The target was the ACT domain of GTP pyrophosphokinase from Photobacterium angustum, and the binder was an antibody Fv.

Target sequence: TVRVTASERNGLLKELTNTLMNEKVKVAGMKSRVDYKKQMSIMDFELELTDLEVLGRVLKRIEQVKDVAEAKRLYG

Starting design: VH: QVQLVQSGAEVKKPGASVKVSCKAFGYTFGDYLIHWVRQAPGQGLEWVGWILPLLGLTNYAQKFQGRVTMTRDTSISTAYMELSRLRSDDTAVYYCARQNLGNDRPSLMDYWGQGTMVTVSS VL: DIQMTQSPSSVSASVGDRVTIACRASQNVNNNLNWYQQRPGKAPQLLIYAASNLYSGVPSRFSGSGSGTDFTLTINSLQPEDFATYYCQQLSASGATFGGGTKLEIK

This is the structural model for those sequences.
Amino acid sequence: TVRVTASERNGLLKELTNTLMNEKVKVAGMKSRVDYKKQMSIMDFELELTDLEVLGRVLKRIEQVKDVAEAKRLYG
Amino acid sequence: QVQLVQSGAEVKKPGASVKVSCKAFGYTFGDYLIHWVRQAPGQGLEWVGWILPLLGLTNYAQKFQGRVTMTRDTSISTAYMELSRLRSDDTAVYYCARQNLGNDRPSLMDYWGQGTMVTVSS
Amino acid sequence: DIQMTQSPSSVSASVGDRVTIACRASQNVNNNLNWYQQRPGKAPQLLIYAASNLYSGVPSRFSGSGSGTDFTLTINSLQPEDFATYYCQQLSASGATFGGGTKLEIK
Repeated sequence: TVRVTASERNGLLKELTNTLMNEKVKVAGMKSRVDYKKQMSIMDFELELTDLEVLGRVLKRIEQVKDVAEAKRLYG
Repeated sequence: QVQLVQSGAEVKKPGASVKVSCKAFGYTFGDYLIHWVRQAPGQGLEWVGWILPLLGLTNYAQKFQGRVTMTRDTSISTAYMELSRLRSDDTAVYYCARQNLGNDRPSLMDYWGQGTMVTVSS
Repeated sequence: DIQMTQSPSSVSASVGDRVTIACRASQNVNNNLNWYQQRPGKAPQLLIYAASNLYSGVPSRFSGSGSGTDFTLTINSLQPEDFATYYCQQLSASGATFGGGTKLEIK
């Protein structure tokens, strides 16, 4: 599971999913919510990944998307 | 020219499932979210969830988690909502509506289907 | 979870009147607040998006204002076709949440 924390804006979901598709990562699921105190979107993507180098590249690409503050893997 | 056309009315018994369809015309199906919103007779609007047809990703209201499944068939530009273990208080008109996702436009739920009446009675 | 509270739940008014309808969000939703009109037996129709922007084809007697948690829909000089139910709605990554509705009835 990769958690993306970002300032909410229209088009963020489309841009994030396009980024994942361009990296040829299969998305098995997603959950999203808003942290209203911080005014941030929190999106948890369940990714089907085969190695850690792909994960590292995906995280870097996601963090390059405008308004994304953080992208990280969630451990258990 | 943008249009969402829903399947016809359904009558179901408690415990059954219902699957409502929403066929999209006049735009690129994968570029918009499809929301499902229901309205019980004489009551207000209640959000059920959305699907992103491009990837089949879904987001459900907590109340419906575990009972609702949203799917799509991109080859015929159609979204589906299935609600299981029906109860009498699921009696409602079910609407689909699209939402724009583009960066250069505000979020809009501007086109709605005509609604599908689902009646759950013994 | 976010809740949207509309007031009043109903209002009676005459043609030509000015009516205001309030909507309060339980959390700051910035300007992510839409307004809909629904006539009996019909699907909702978008009036106002992003708190204050008039949707295409909507008469200028409709206006929206507010940000954060407190929002208002105003209808100036009511017309016979304006007697309907009105809903506010927040729209965000968490999904959509509607207010309880305000029924506008002819006096």

The site spanned a loop (Glu8, Arg9, Asn10), a helix (including Leu13, Lys14, Thr17 and Met21) and a largely strand region from Val27 to Met43. At the start, CDR-H3 lay around Asn10, CDR-H2 covered a mostly nonpolar patch of helix and strand, and VL reached Glu8 and the stretch from Ser32 to Gln39.

Numbering is sequential along each chain. Binder residues are marked VH or VL, and unmarked residues belong to the target. All structures and binding changes were computed rather than measured.

## Step 1: VH Q99S

What VH Q99S produced was far weaker predicted binding than the start, which remained the working design. VH Gln99, in CDR-H3, had only grazed Asn10, and the variant could not be placed reliably on the target. So slight a contact did not explain the loss, though the glutamine may have supported the loop's shape.

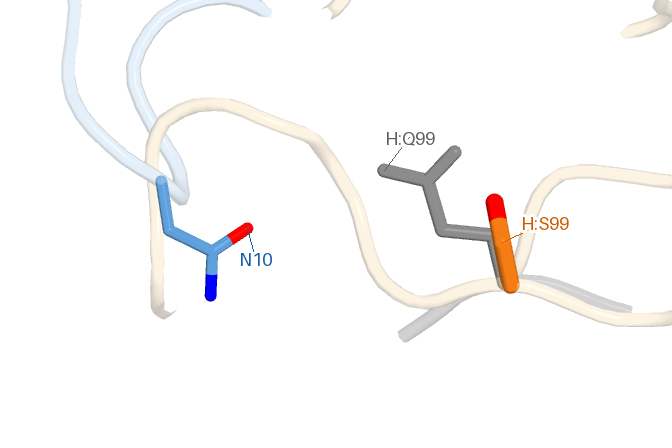
VH Q99S laid onto the earlier pose near Asn10, with the old side chain gray, the new one orange and the target blue. Throughout, dashed lines are the polar contacts of just the one model drawn; the text follows the consensus of the predictions, so the two can differ.

## Step 2: VL N28S/S94T

The computed effect of VL N28S/S94T on binding was unfavorable, and the pair was dropped. In CDR-L1, VL Asn28 had rested against Gln39 and hydrogen-bonded to it through its own backbone. In CDR-L3, VL Ser94 had touched Arg33 and bonded to the Val34 backbone. The variant gave no trustworthy pose, so its contacts were uncertain, and neither mutation could be blamed alone.

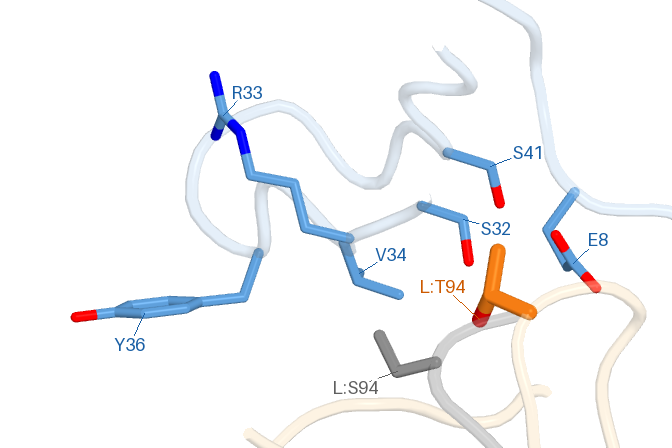
VL S94T near Ser32, Arg33 and Val34.

## Step 3: VH S107Q/VL S92V

With VH S107Q/VL S92V, the Fv was expected to bind about as strongly as before. The glutamine, in CDR-H3, replaced the serine's hydrogen bond to Asn10 with packing and a backbone bond. The valine, in CDR-L3, only brushed Glu8 and Val34, much as serine had. Contacts gained nearby, including a bond from VL Gln90 to Tyr36, perhaps offset lost backbone bonds to Asn10, Gly11 and Ser32. The pair was not kept.

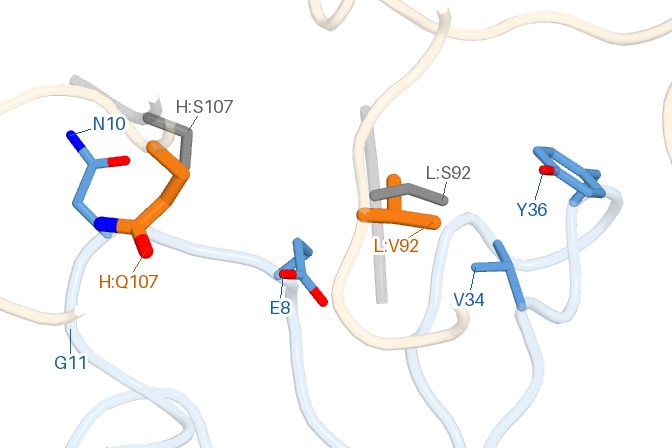
VH S107Q/VL S92V with Glu8, Asn10, Gly11, Val34 and Tyr36.

## Step 4: VH S107G

The VH S107G substitution was roughly neutral for predicted affinity and was set aside. Glycine gave up the hydrogen bond to Asn10, and VL Asn28 stopped packing against Gln39. The serine hydroxyl therefore seemed dispensable, perhaps because other CDR-H3 residues also held Asn10.

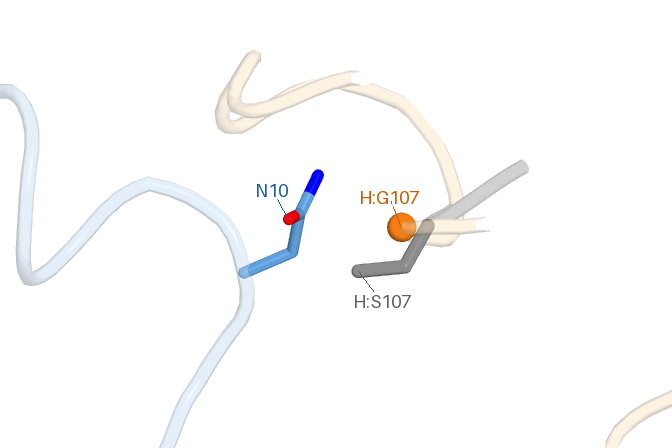
VH S107G beside Asn10.

## Step 5: VH R105S

In modelled binding, VH R105S made the Fv superior to the working design, and it was carried forward. This CDR-H3 position bonded to Asn10 through its backbone both before and after. VH Asn100 gained a backbone bond to Asn10, while VH Asn103 lost its bond to Glu15. Removing a charged side chain with no evident partner may have let the loop settle better.

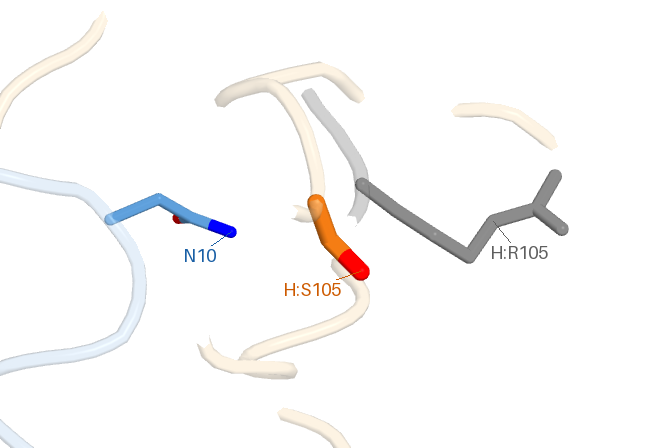
VH R105S beside Asn10.

## Step 6: VL S92V

VL S92V on its own produced essentially unaltered predicted binding, so the working design stood. Where serine had skimmed Glu8, Val34 and Tyr36, valine packed against the first two, and VL Gln90 bonded to Tyr36. Across the interface, VH Leu52 lost Leu13 and VH Leu57 lost Met30, which may have cancelled the gain.

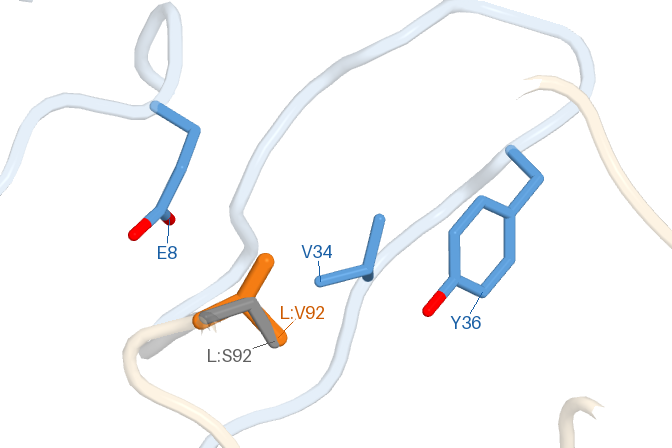
VL S92V with Glu8, Val34 and Tyr36.

## Step 7: VL S92I

For VL S92I, the computed effect on binding was unfavorable, and it was discarded. Isoleucine also turned the serine's light touch into packing against Glu8 and Val34. VL Ser94 gained contact with Ser32, but VL Ala93 lost its backbone bond to that residue. One carbon more than valine may have been enough to displace the loop.

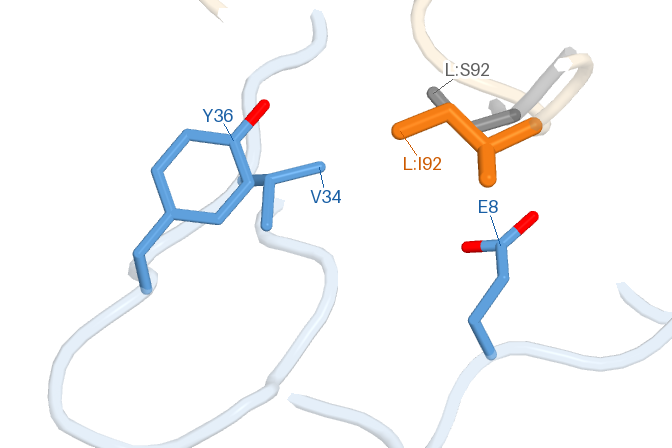
VL S92I with Glu8, Val34 and Tyr36.

## Step 8: VH L52Y/VL A93I

Once mutated by VH L52Y/VL A93I, the Fv was predicted to bind more strongly, and it became the working design. In CDR-H2, tyrosine kept the leucine's contact with Leu13 and also reached Thr17. In CDR-L3, isoleucine retained the alanine's backbone bond to Glu8, lost the one to Ser32, and added packing against Glu8 and Leu13. Both larger side chains plausibly buried more of the surface around Leu13, but their contributions could not be separated.

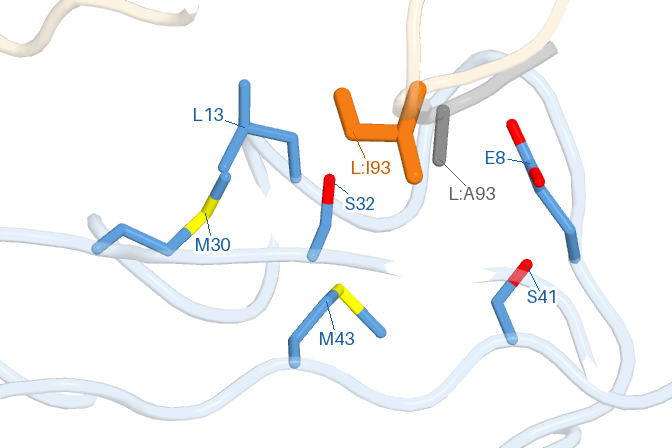
VL A93I among Glu8, Leu13, Met30, Ser32 and Met43.

## Step 9: VL S92V

On this background, the VL S92V substitution enhanced predicted affinity and was retained. Valine again firmed up the faint contacts with Glu8 and Val34, and VL Gln90 again bonded to Tyr36. This time no contacts were lost elsewhere, and VL Ser94 gained packing and a backbone bond with Ser32. The contrast with step 6 suggested that valine's benefit depended on one or both mutations from step 8.

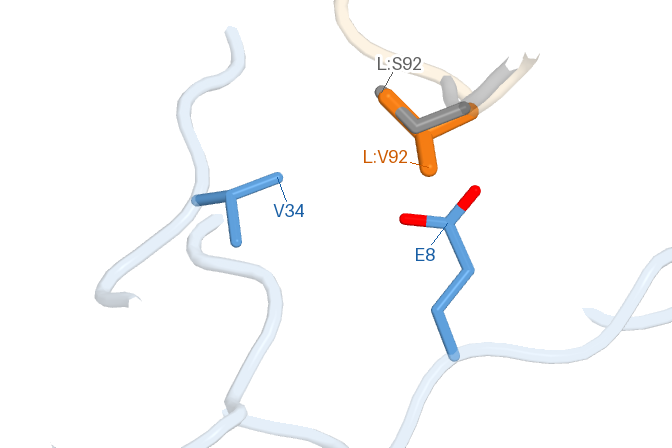
VL S92V with Glu8 and Val34.

## Step 10: VH L33D

In predicted binding, VH L33D left the Fv far inferior to the working design, and it was rejected. The CDR-H1 leucine had only grazed Leu13, whereas aspartate formed a salt bridge with Lys14. VH Asp104 gained another with Lys66. However, VH Tyr52 shifted from Thr17 to Lys14, VH Leu101 came off Lys14, and VH Ser105 lost its bond to Asn10. The ion pairs probably could not repay the disturbed packing and the cost of stripping water from a carboxylate beside a nonpolar patch.

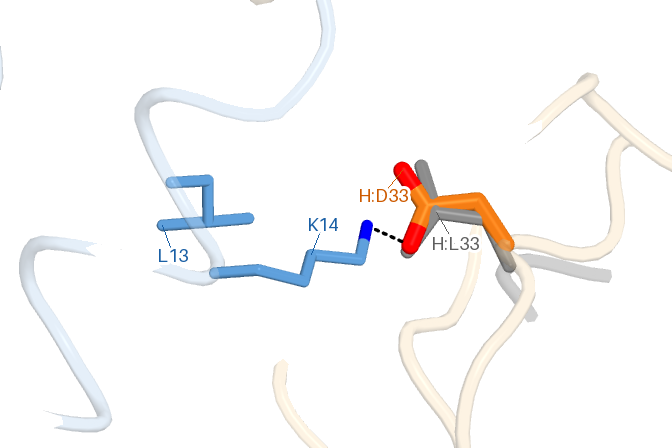
VH L33D with Leu13 and Lys14.

## Step 11: VH L55M/VL Q27V

What VH L55M/VL Q27V produced was weaker modelled binding, and neither mutation was kept. Methionine preserved the CDR-H2 leucine's contacts with Thr17 and Met21 and extended to the target's Val27. In CDR-L1, valine lay against Tyr36 as glutamine had, but the framework residue VL Ile2 lost its hold on that ring. That loss or methionine's greater flexibility might have been responsible.

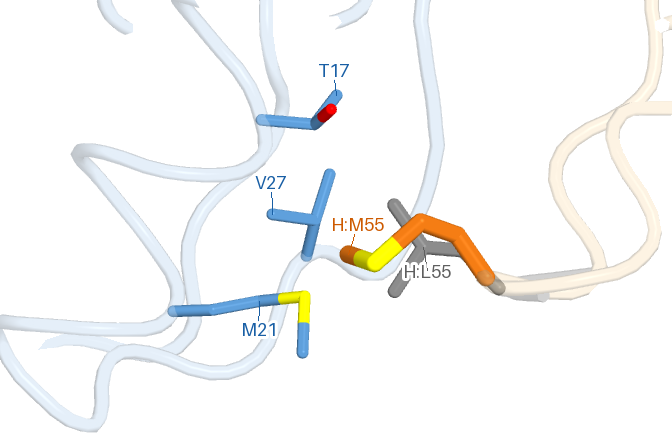
VH L55M with the target's Thr17, Met21 and Val27.

## Step 12: VL S94E

The computed effect of VL S94E on binding was about nil, so serine stayed. Glutamate kept the packing against Ser32 and Arg33 and exchanged the backbone bond to Ser32 for a bond to the Val34 backbone. VL Ile93 also reached Leu12. No salt bridge with Arg33 appeared, which may be why the added charge brought no benefit.

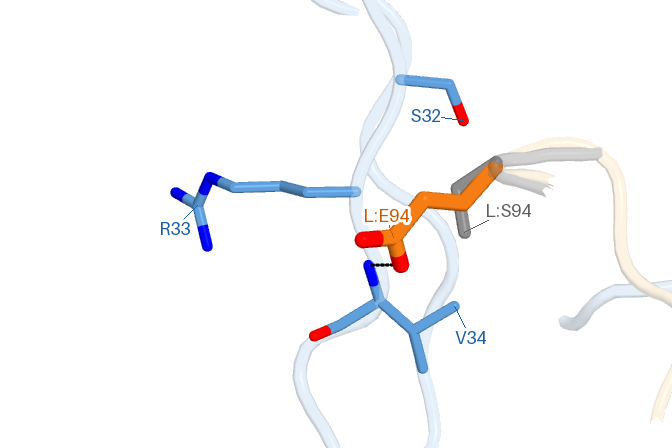
VL S94E with Ser32, Arg33 and Val34.

## Step 13: VL N28K

Carrying VL N28K, the Fv was expected to bind about as strongly as the working design, which was left unchanged. Lysine kept the backbone bond to Gln39 but not the asparagine's packing, and VL Asn30 lost its bond to Gln39. These side-chain contacts apparently contributed little.

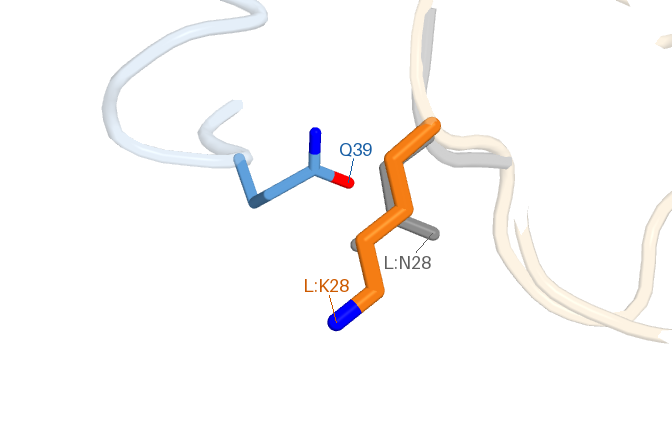
VL N28K beside Gln39.

## Step 14: VH L57N

The VH L57N substitution sharply reduced predicted affinity and was dropped. The CDR-H2 leucine had covered Val27 and Gly29, while asparagine reached only Val27. A new bond from VH Asn59 to Ser32 and a contact between VL Ile93 and Leu12 did not compensate. A polar amide was probably a poor cover for the nonpolar surface that leucine had buried.

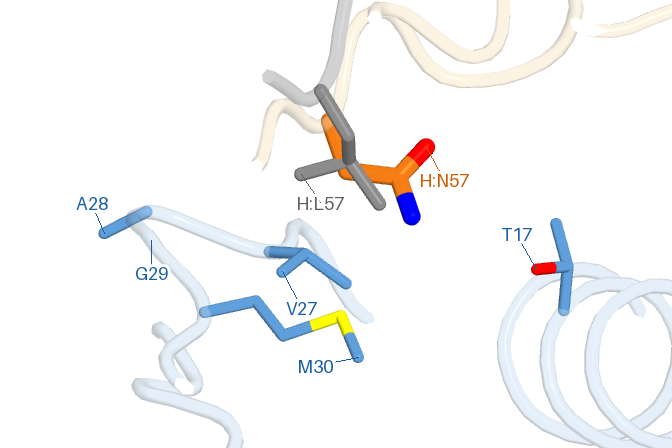
VH L57N with Thr17, Val27, Ala28, Gly29 and Met30.

## Step 15: VH W50I/VL S94W

In computed binding, VH W50I/VL S94W made the Fv far inferior to the working design, and the pair was discarded. VH Trp50, in CDR-H2, had lain against Leu13 and Met30, whereas isoleucine found no stable contact. The new VL tryptophan reached those same residues, but gave up the serine's Arg33 contact and backbone bond to Ser32. VH Gln99, VH Asn100 and VH Ser107 all lost bonds to Asn10. Supplying the ring from the other chain may have shifted the whole fit, although neither mutation was tested alone.

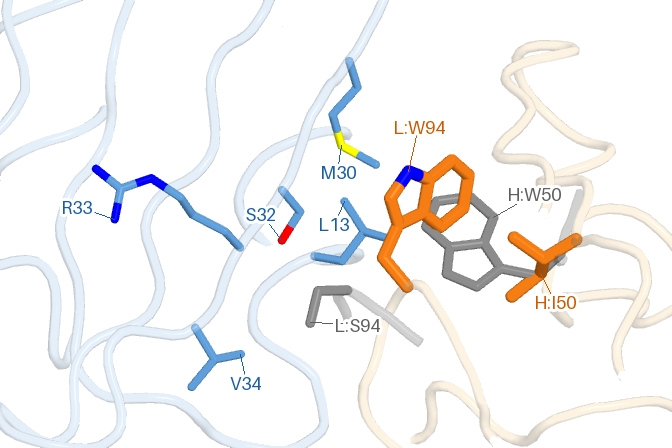
VH W50I/VL S94W with Leu13, Met30, Ser32, Arg33 and Val34.

## Step 16: VH S105M

VH S105M produced practically unaltered predicted binding and was not adopted. Methionine made the same backbone bond to Asn10 as serine. Since a long neutral side chain was tolerated, arginine's earlier disadvantage more likely lay in its charged end than in its length.

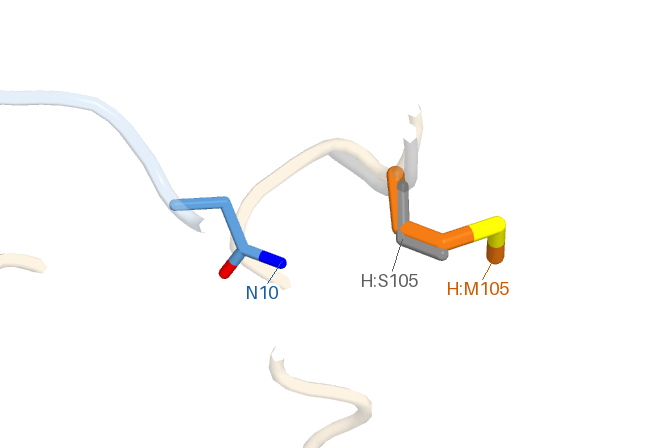
VH S105M beside Asn10.

## The final design

The best design of the series carried VH L52Y/R105S and VL S92V/A93I. It was predicted to bind far better than the start, with a confidently modelled interface.

Final sequence: VH: QVQLVQSGAEVKKPGASVKVSCKAFGYTFGDYLIHWVRQAPGQGLEWVGWIYPLLGLTNYAQKFQGRVTMTRDTSISTAYMELSRLRSDDTAVYYCARQNLGNDSPSLMDYWGQGTMVTVSS VL: DIQMTQSPSSVSASVGDRVTIACRASQNVNNNLNWYQQRPGKAPQLLIYAASNLYSGVPSRFSGSGSGTDFTLTINSLQPEDFATYYCQQLVISGATFGGGTKLEIK

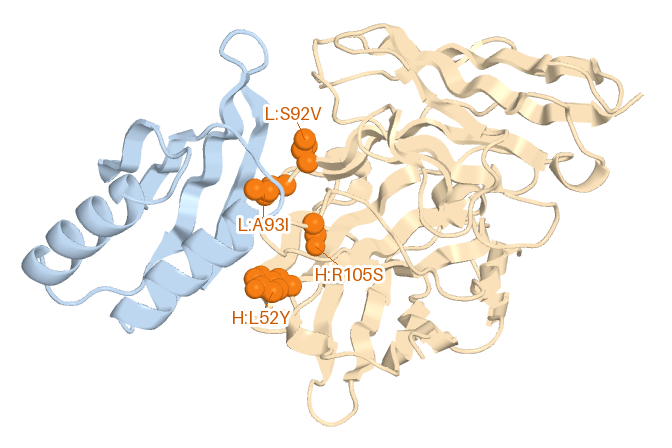
The whole final complex, with the target pale blue, the binder pale orange and the side chains that differ from the start as orange spheres.

## What the predictions favored

The predictions favored broad hydrophobic cover of Leu13, Thr17, Met21, Val27, Gly29 and Met30. This came from aromatic rings at VH 50 and VH 52, leucines at VH 54, VH 55 and VH 57, and isoleucine at VL 93, with VH Tyr52 and VL Ile93 supported only as a pair. Once that pair was present, valine at VL 92 suited Glu8 and Val34.

Around Asn10, they favored a network of CDR-H3 hydrogen bonds, many from the backbone, with glutamine at VH 99 and an uncharged residue at VH 105. VH 107, VL 28 and VL 94 each tolerated a quite different side chain.

The changes to avoid were shortening VH Gln99 to serine, placing a charge at VH 33 or a polar group at VH 57, and, on the background tested, isoleucine at VL 92. The pairs VH W50I/VL S94W, VH L55M/VL Q27V and VL N28S/S94T were also disfavored. In these models, new salt bridges and hydrogen bonds did not make up for putting polar side chains against the hydrophobic patch.